# Varying a helical minibinder against ribosomal protein bL9

Our target is large ribosomal subunit protein bL9 from Acidobacteriota, or possibly one domain of it: MKIILIQEVDNVGRRGQIVNVSDGYARNYLIPRKLAMPASAANLKYVETQKLNWAKQEAKLKDEAEVLAKALGDVRIAVTKKVGEGDSLYGSVTTMEIADGLSHRGFSIELRKIRLEHPIKTLGEYTIPIKLHAEVTAHIKLLVQREGEAEAPAEA

Our starting design is a minibinder of 65 residues: SEAERERLIRDTARDIAEAREVIADAEERLRRAESPERRAYYERVLAMEREILRDYQAMMRALLS

Let's look at the site, which we can divide into two patches. One runs from the target's T94 to R112 and includes the nonpolar M96 and L111 and the acidic D100. The other combines the target's loop residues D10, N11 and V12 with the helical residues Y25, N28, Y29 and R33. The binder lays two helices across them.

Every structure and binding change here comes from computation, with nothing measured in the lab. Each trial makes one mutation in the template, meaning the best design so far, and is compared with it.

## Trial 1: V45K

We begin in the binder's second helix, where V45 rests against the target's M96, and make it a lysine. The calculation strongly disfavors this, and the template stays. No reliable bound arrangement emerges, so we can only infer that a long, charged side chain suits this nonpolar spot poorly.

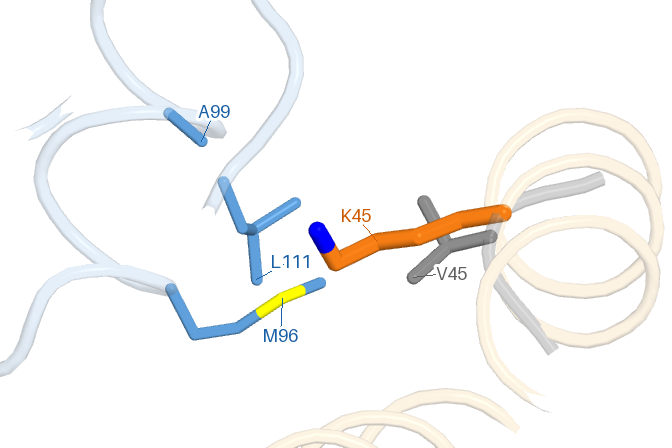
V45K laid onto the earlier design's pose, with the old side chain in gray, the new one in orange, and the target's M96, A99 and L111 in blue. Each close-up shows one of several predicted models, with close polar atoms joined by dashes; the text counts only contacts that most of the models share.

## Trial 2: D11E

In the first helix, the binder's D11 lies against the target's N11. Lengthening it to glutamate leaves predicted binding about the same, so we keep aspartate. The glutamate hydrogen bonds to N11, but such a bond may be worth little more than the bonds to water it replaces.

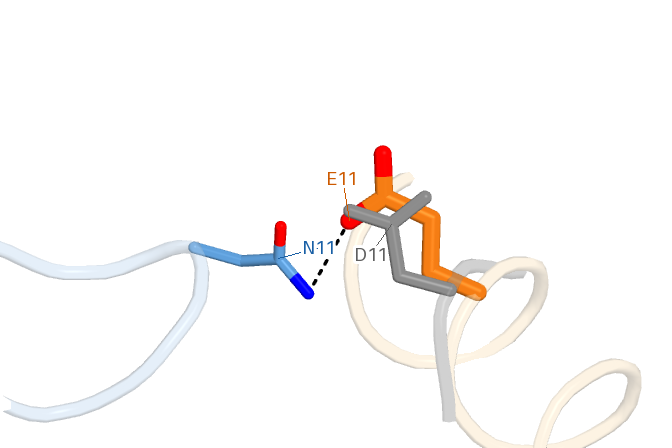
D11E beside the target's N11.

## Trial 3: R7Y

One turn earlier, the binder's R7 hydrogen bonds to the backbone of the target's N11. With tyrosine here, the calculation has no real preference, and R7 stays. The ring leans on N11, and the binder's D11 gains a hydrogen bond to that residue, while its D15 and Y56 lose theirs to the target's N11 and D10. These loop contacts seem easily exchanged.

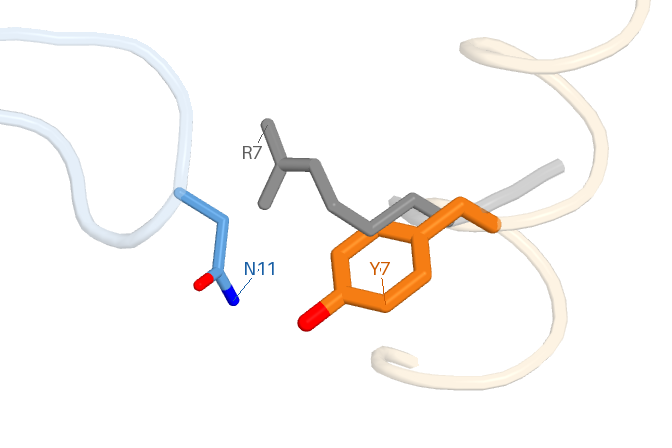
R7Y with the target's N11.

## Trial 4: R29F

Farther along the first helix, R29 touches the target's M96 and forms a salt bridge with its D100. We replace it with phenylalanine. The result is a large predicted gain, and this variant becomes the template.

The ring lies against the target's M96, E97 and D100, and the binder's D25 picks up a hydrogen bond to the target's T94. Why might giving up a salt bridge pay? Probably a rigid, nonpolar ring covers the methionine and the carbon portions of the acidic side chains better than a flexible arginine does.

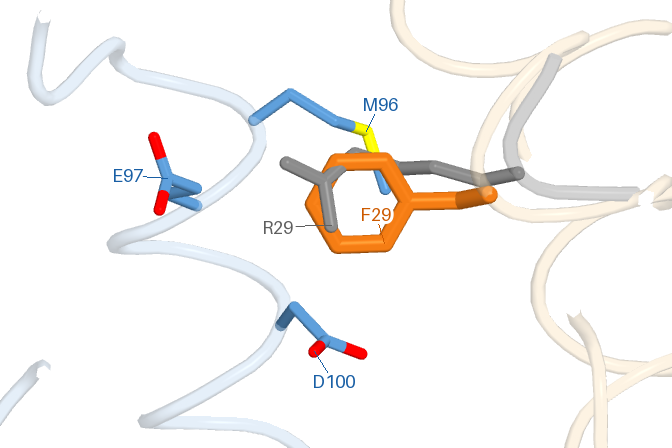
R29F with the target's M96, E97 and D100.

## Trial 5: Y41R

In this template, Y41 on the second helix hydrogen bonds to the backbone of the target's A99 and rests on its S103. Arginine here is predicted to weaken binding severely, so tyrosine remains. The variant cannot be placed on the target with confidence. Arginine can donate hydrogen bonds too, which suggests that the ring's shape and the placement of its hydroxyl are what matter.

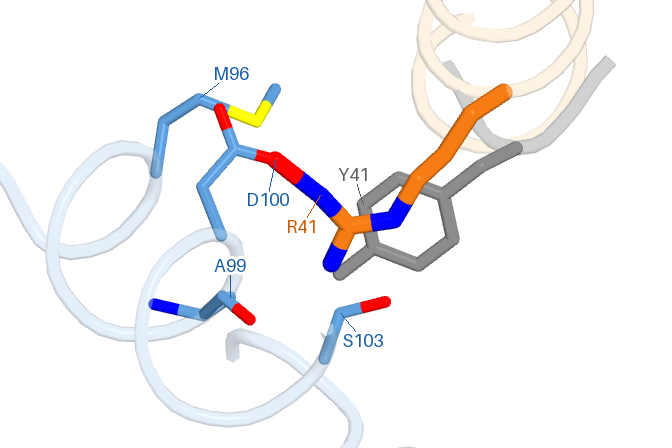
Y41R with the target's M96, A99, D100 and S103.

## Trial 6: V22H

Back on the first helix, V22 only grazes the target's T95 and L111, and we change it to histidine. Predicted binding is stronger, and H22 joins F29 in the template. The histidine settles against L111, although the binder's D25 loses its hydrogen bond to the target's T94. The ring plausibly reaches across a gap that valine leaves open.

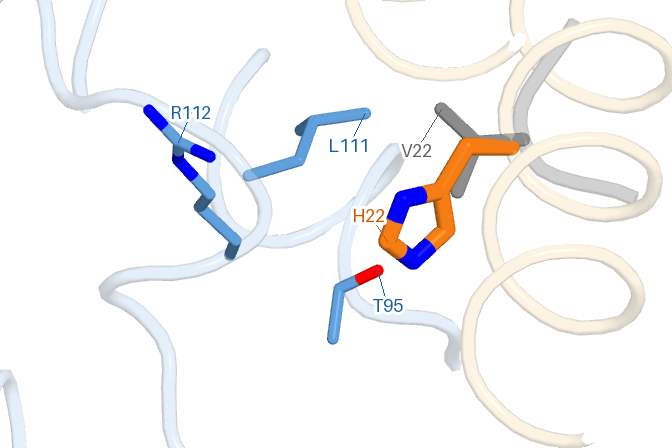
V22H near the target's T95, L111 and R112.

## Trial 7: S65A

The binder's last residue, S65, sits beyond the second helix and just brushes the target's G24 and N28. Alanine here is neutral in the calculation and is not carried forward. It still skims N28, so the serine hydroxyl appears to contribute little.

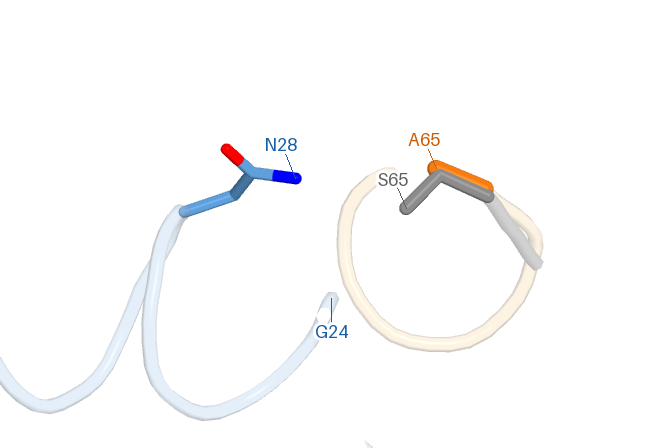
S65A near the target's G24 and N28.

## Trial 8: R38N

Now take R38 on the second helix, which forms a salt bridge with the target's D100, hydrogen bonds to its S103 and lies against its H104. Substituting asparagine brings a large predicted loss, and we keep arginine. The calculation finds no convincing complex. A short, neutral amide presumably lacks both the reach and the charge to tie those residues together.

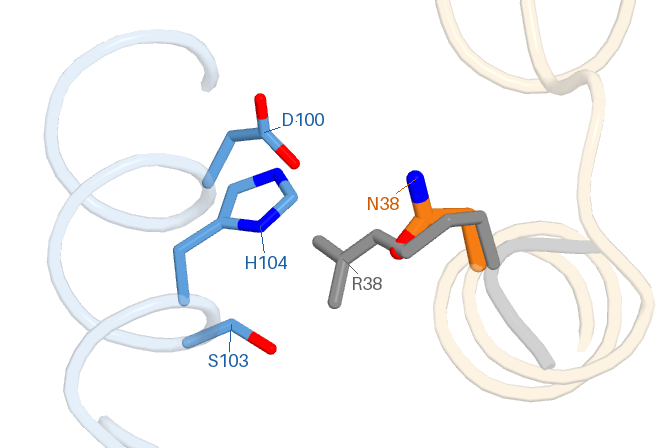
R38N laid onto the earlier design's pose, with the target's D100, S103 and H104.

## Trial 9: F29R

The binder's F29 covers the target's M96, E97 and D100, and we return it to arginine, now with H22 present. This is heavily disfavored by the calculation, so F29 stays. The arginine touches M96 but does not recover its original salt bridge. With either residue at position 22, then, the ring seems to be the better cover for this surface.

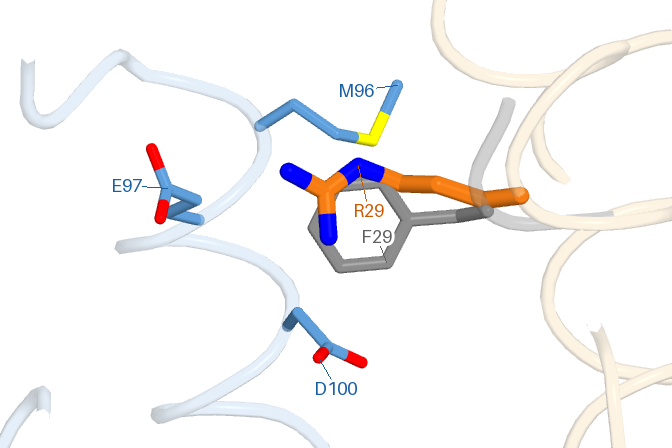
F29R with the target's M96, E97 and D100.

## Trial 10: A58V

Toward the end of the second helix, A58 meets the target's Y29. We enlarge it to valine, and predicted binding hardly moves, leaving the template as it is. Valine meets the same tyrosine, and its extra carbons apparently find little more to cover.

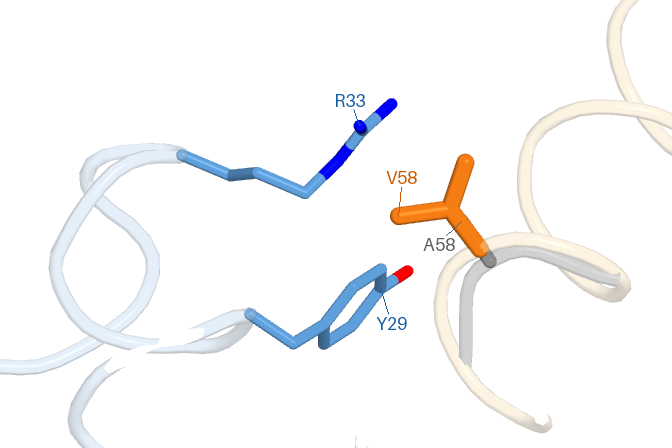
A58V beside the target's Y29 and R33.

## Trial 11: V45K

In the current template, V45 contacts both M96 and L111 of the target, and we try lysine in this setting. It is predicted to impair binding greatly, and valine is retained. The lysine now hydrogen bonds to the target's N28, over in the other patch, which means the modelled binder has moved. A likely reading is that the original arrangement cannot accommodate a charge between those nonpolar residues.

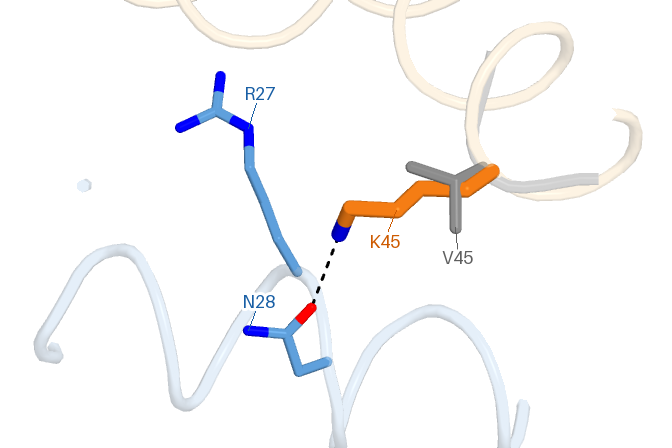
V45K with the old binder laid onto the new pose, showing the target's R27 and N28.

## Trial 12: A58S

We return to the binder's A58, against the target's Y29, and give it a hydroxyl by making it serine. There is no clear predicted gain or loss, so alanine stays. Serine keeps the Y29 contact and adds a hydrogen bond to the target's R33. Together with the valine result, this suggests a position that accepts small residues, polar or not.

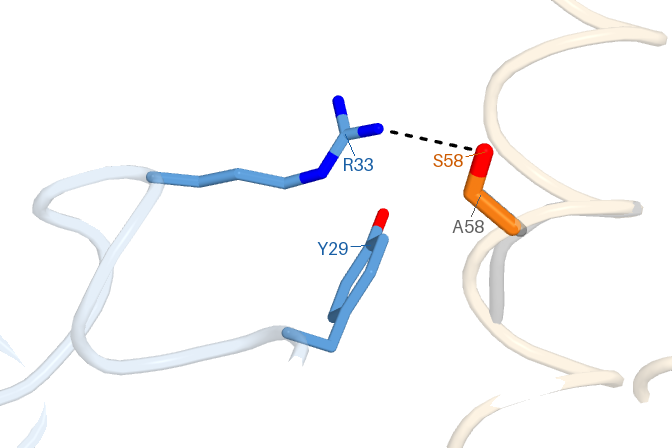
A58S beside the target's Y29 and R33.

## Trial 13: D11P

Next, the binder's D11, which touches the target's N11 from within the first helix, becomes proline. Predicted binding is essentially unchanged, as is the template. Proline makes only glancing contact with N11. The binder's L8 now reaches the target's Y25, while its Y56 loses the hydrogen bond to the target's D10. Proline usually strains a helix, and these contacts don't explain why it passes here.

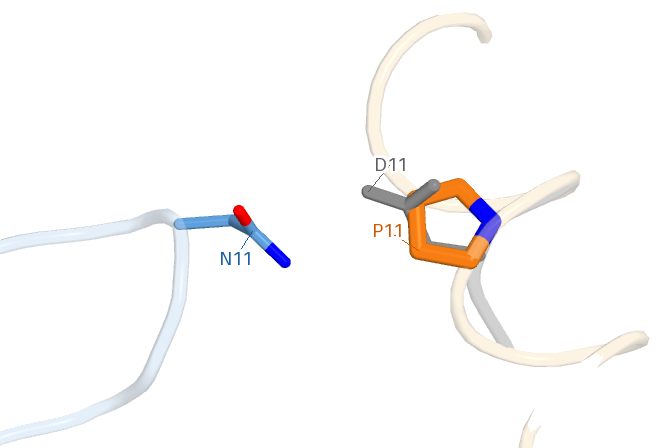
D11P next to the target's N11.

## Trial 14: H22I

The binder's H22 rests on the target's L111, and we exchange it for isoleucine. Predicted binding is weaker, so histidine stays. Isoleucine also contacts L111, and the hydrogen bond from the binder's D25 to the target's T94 returns, so the contacts alone don't explain the loss. Since valine and isoleucine both trail histidine, a flat, partly polar ring may fit better than a branched hydrocarbon.

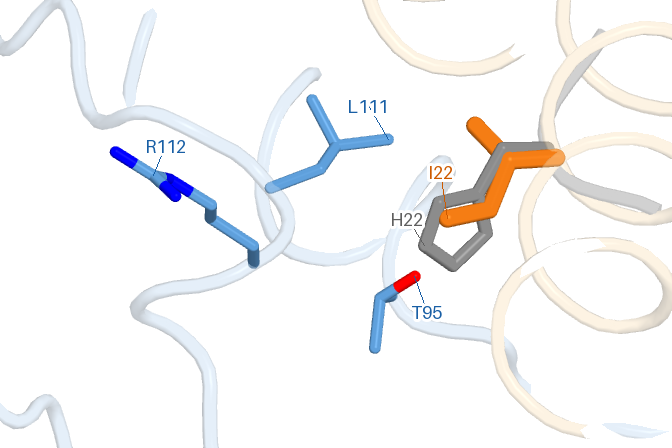
H22I near the target's T95, L111 and R112.

## Trial 15: M59E

On the second helix, M59 lies across the target's Y25 and Y29. We put glutamate there. The calculation rates the two about equally, and methionine is kept. Glutamate still touches both rings and hydrogen bonds to Y25, while the binder's S65 gains a hydrogen bond to the target's N28. Tyrosine offers a polar partner as well as a ring, which may be why a charge is tolerated.

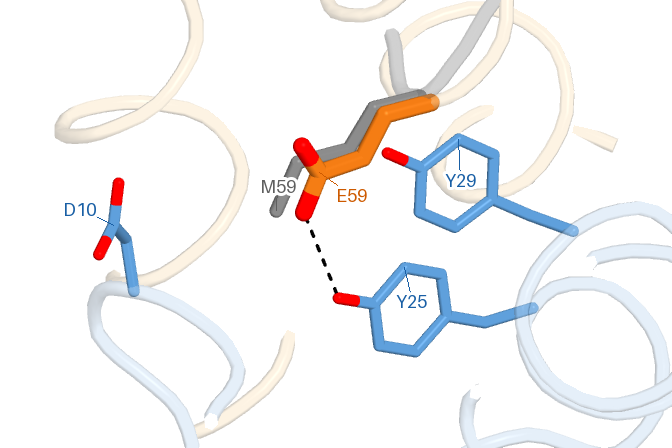
M59E with the target's D10, Y25 and Y29.

## Trial 16: D55K

One turn back, the binder's D55 forms a salt bridge with the target's R33, and lysine reverses its charge. Predicted binding stays roughly level, and the template keeps aspartate.

The lysine pairs with the target's D10 instead, though it also approaches the positive R112. The binder's L8, Y56 and S65 make new contacts with the target's Y25, D10 and N28 respectively, while its M59 leaves Y25. These changes may simply cancel out.

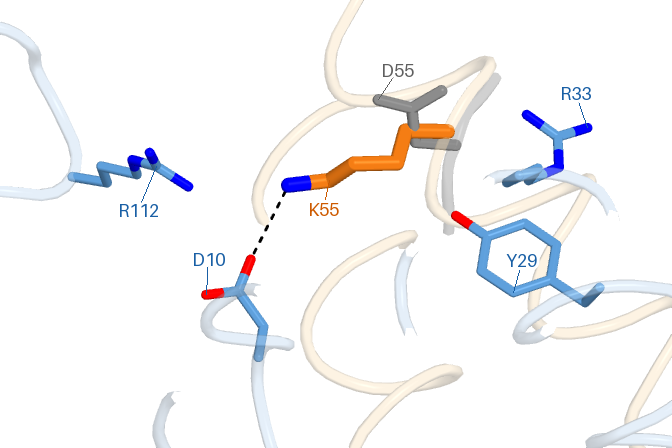
D55K among the target's D10, Y29, R33 and R112.

## Trial 17: F29N

Here the binder's F29, against the target's M96, E97 and D100, becomes asparagine. Predicted binding is far weaker, and phenylalanine remains. There is no dependable model of this complex, but a small polar side chain probably leaves M96 poorly covered. Asparagine is uncharged, so merely removing arginine's charge is unlikely to explain phenylalanine's advantage.

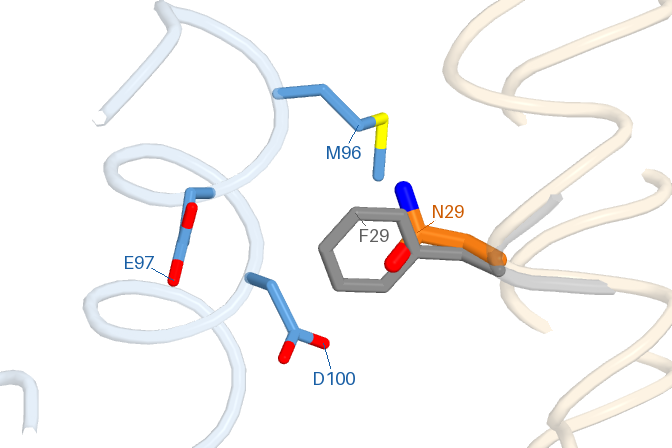
F29N laid onto the earlier design's pose, with the target's M96, E97 and D100.

## Trial 18: A62Q

Near the tip of the second helix, A62 nestles against the target's Y25, N28 and Y29. Changing it to glutamine is neither favored nor disfavored by the calculation, so alanine stays. Glutamine keeps the same neighbors. Elsewhere, a backbone hydrogen bond appears between the binder's D55 and the target's Y29, and the binder's V45 loses touch with the target's M96. There seems to be room for a longer side chain, but no reward for it.

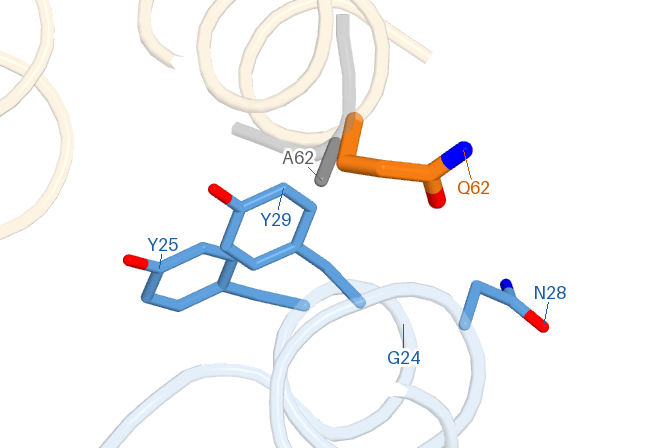
A62Q with the target's G24, Y25, N28 and Y29.

## The design with R29F and V22H

The best design in this series carries R29F and V22H: SEAERERLIRDTARDIAEAREHIADAEEFLRRAESPERRAYYERVLAMEREILRDYQAMMRALLS

Its predicted binding is far stronger than that of the starting design, and its interface is modelled with confidence.

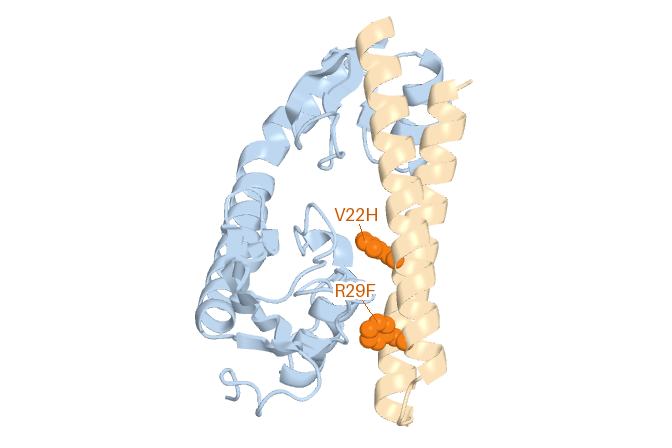
The whole final complex, with the target in pale blue, the binder in pale orange, and the side chains changed by R29F and V22H as orange spheres.

## What this target wants from a binder

The predictions put the weight on the target's patch from M96 to L111. On the binder's first helix, they favor phenylalanine at position 29, over the target's M96, E97 and D100, and histidine at 22, against its L111. On the second helix, they favor keeping a long, positive arginine at 38 for the target's D100 and S103, a tyrosine at 41 that reaches the backbone of its A99, and a compact, nonpolar valine at 45 against its M96 and L111. Each of those last three is compared with only one alternative, so other residues may also serve.

The calculation disfavors arginine or asparagine at binder position 29, asparagine at 38, arginine at 41 and lysine at 45, all strongly, and valine or isoleucine at 22 less severely.

Binder positions 7, 11, 55, 58, 59, 62 and 65 face the other patch and tolerate every mutation tried, with new hydrogen bonds there bringing no clear predicted gain. Above all, the predictions favor close-fitting rings and nonpolar side chains around the target's M96 and L111, with an arginine alongside to pair with its D100.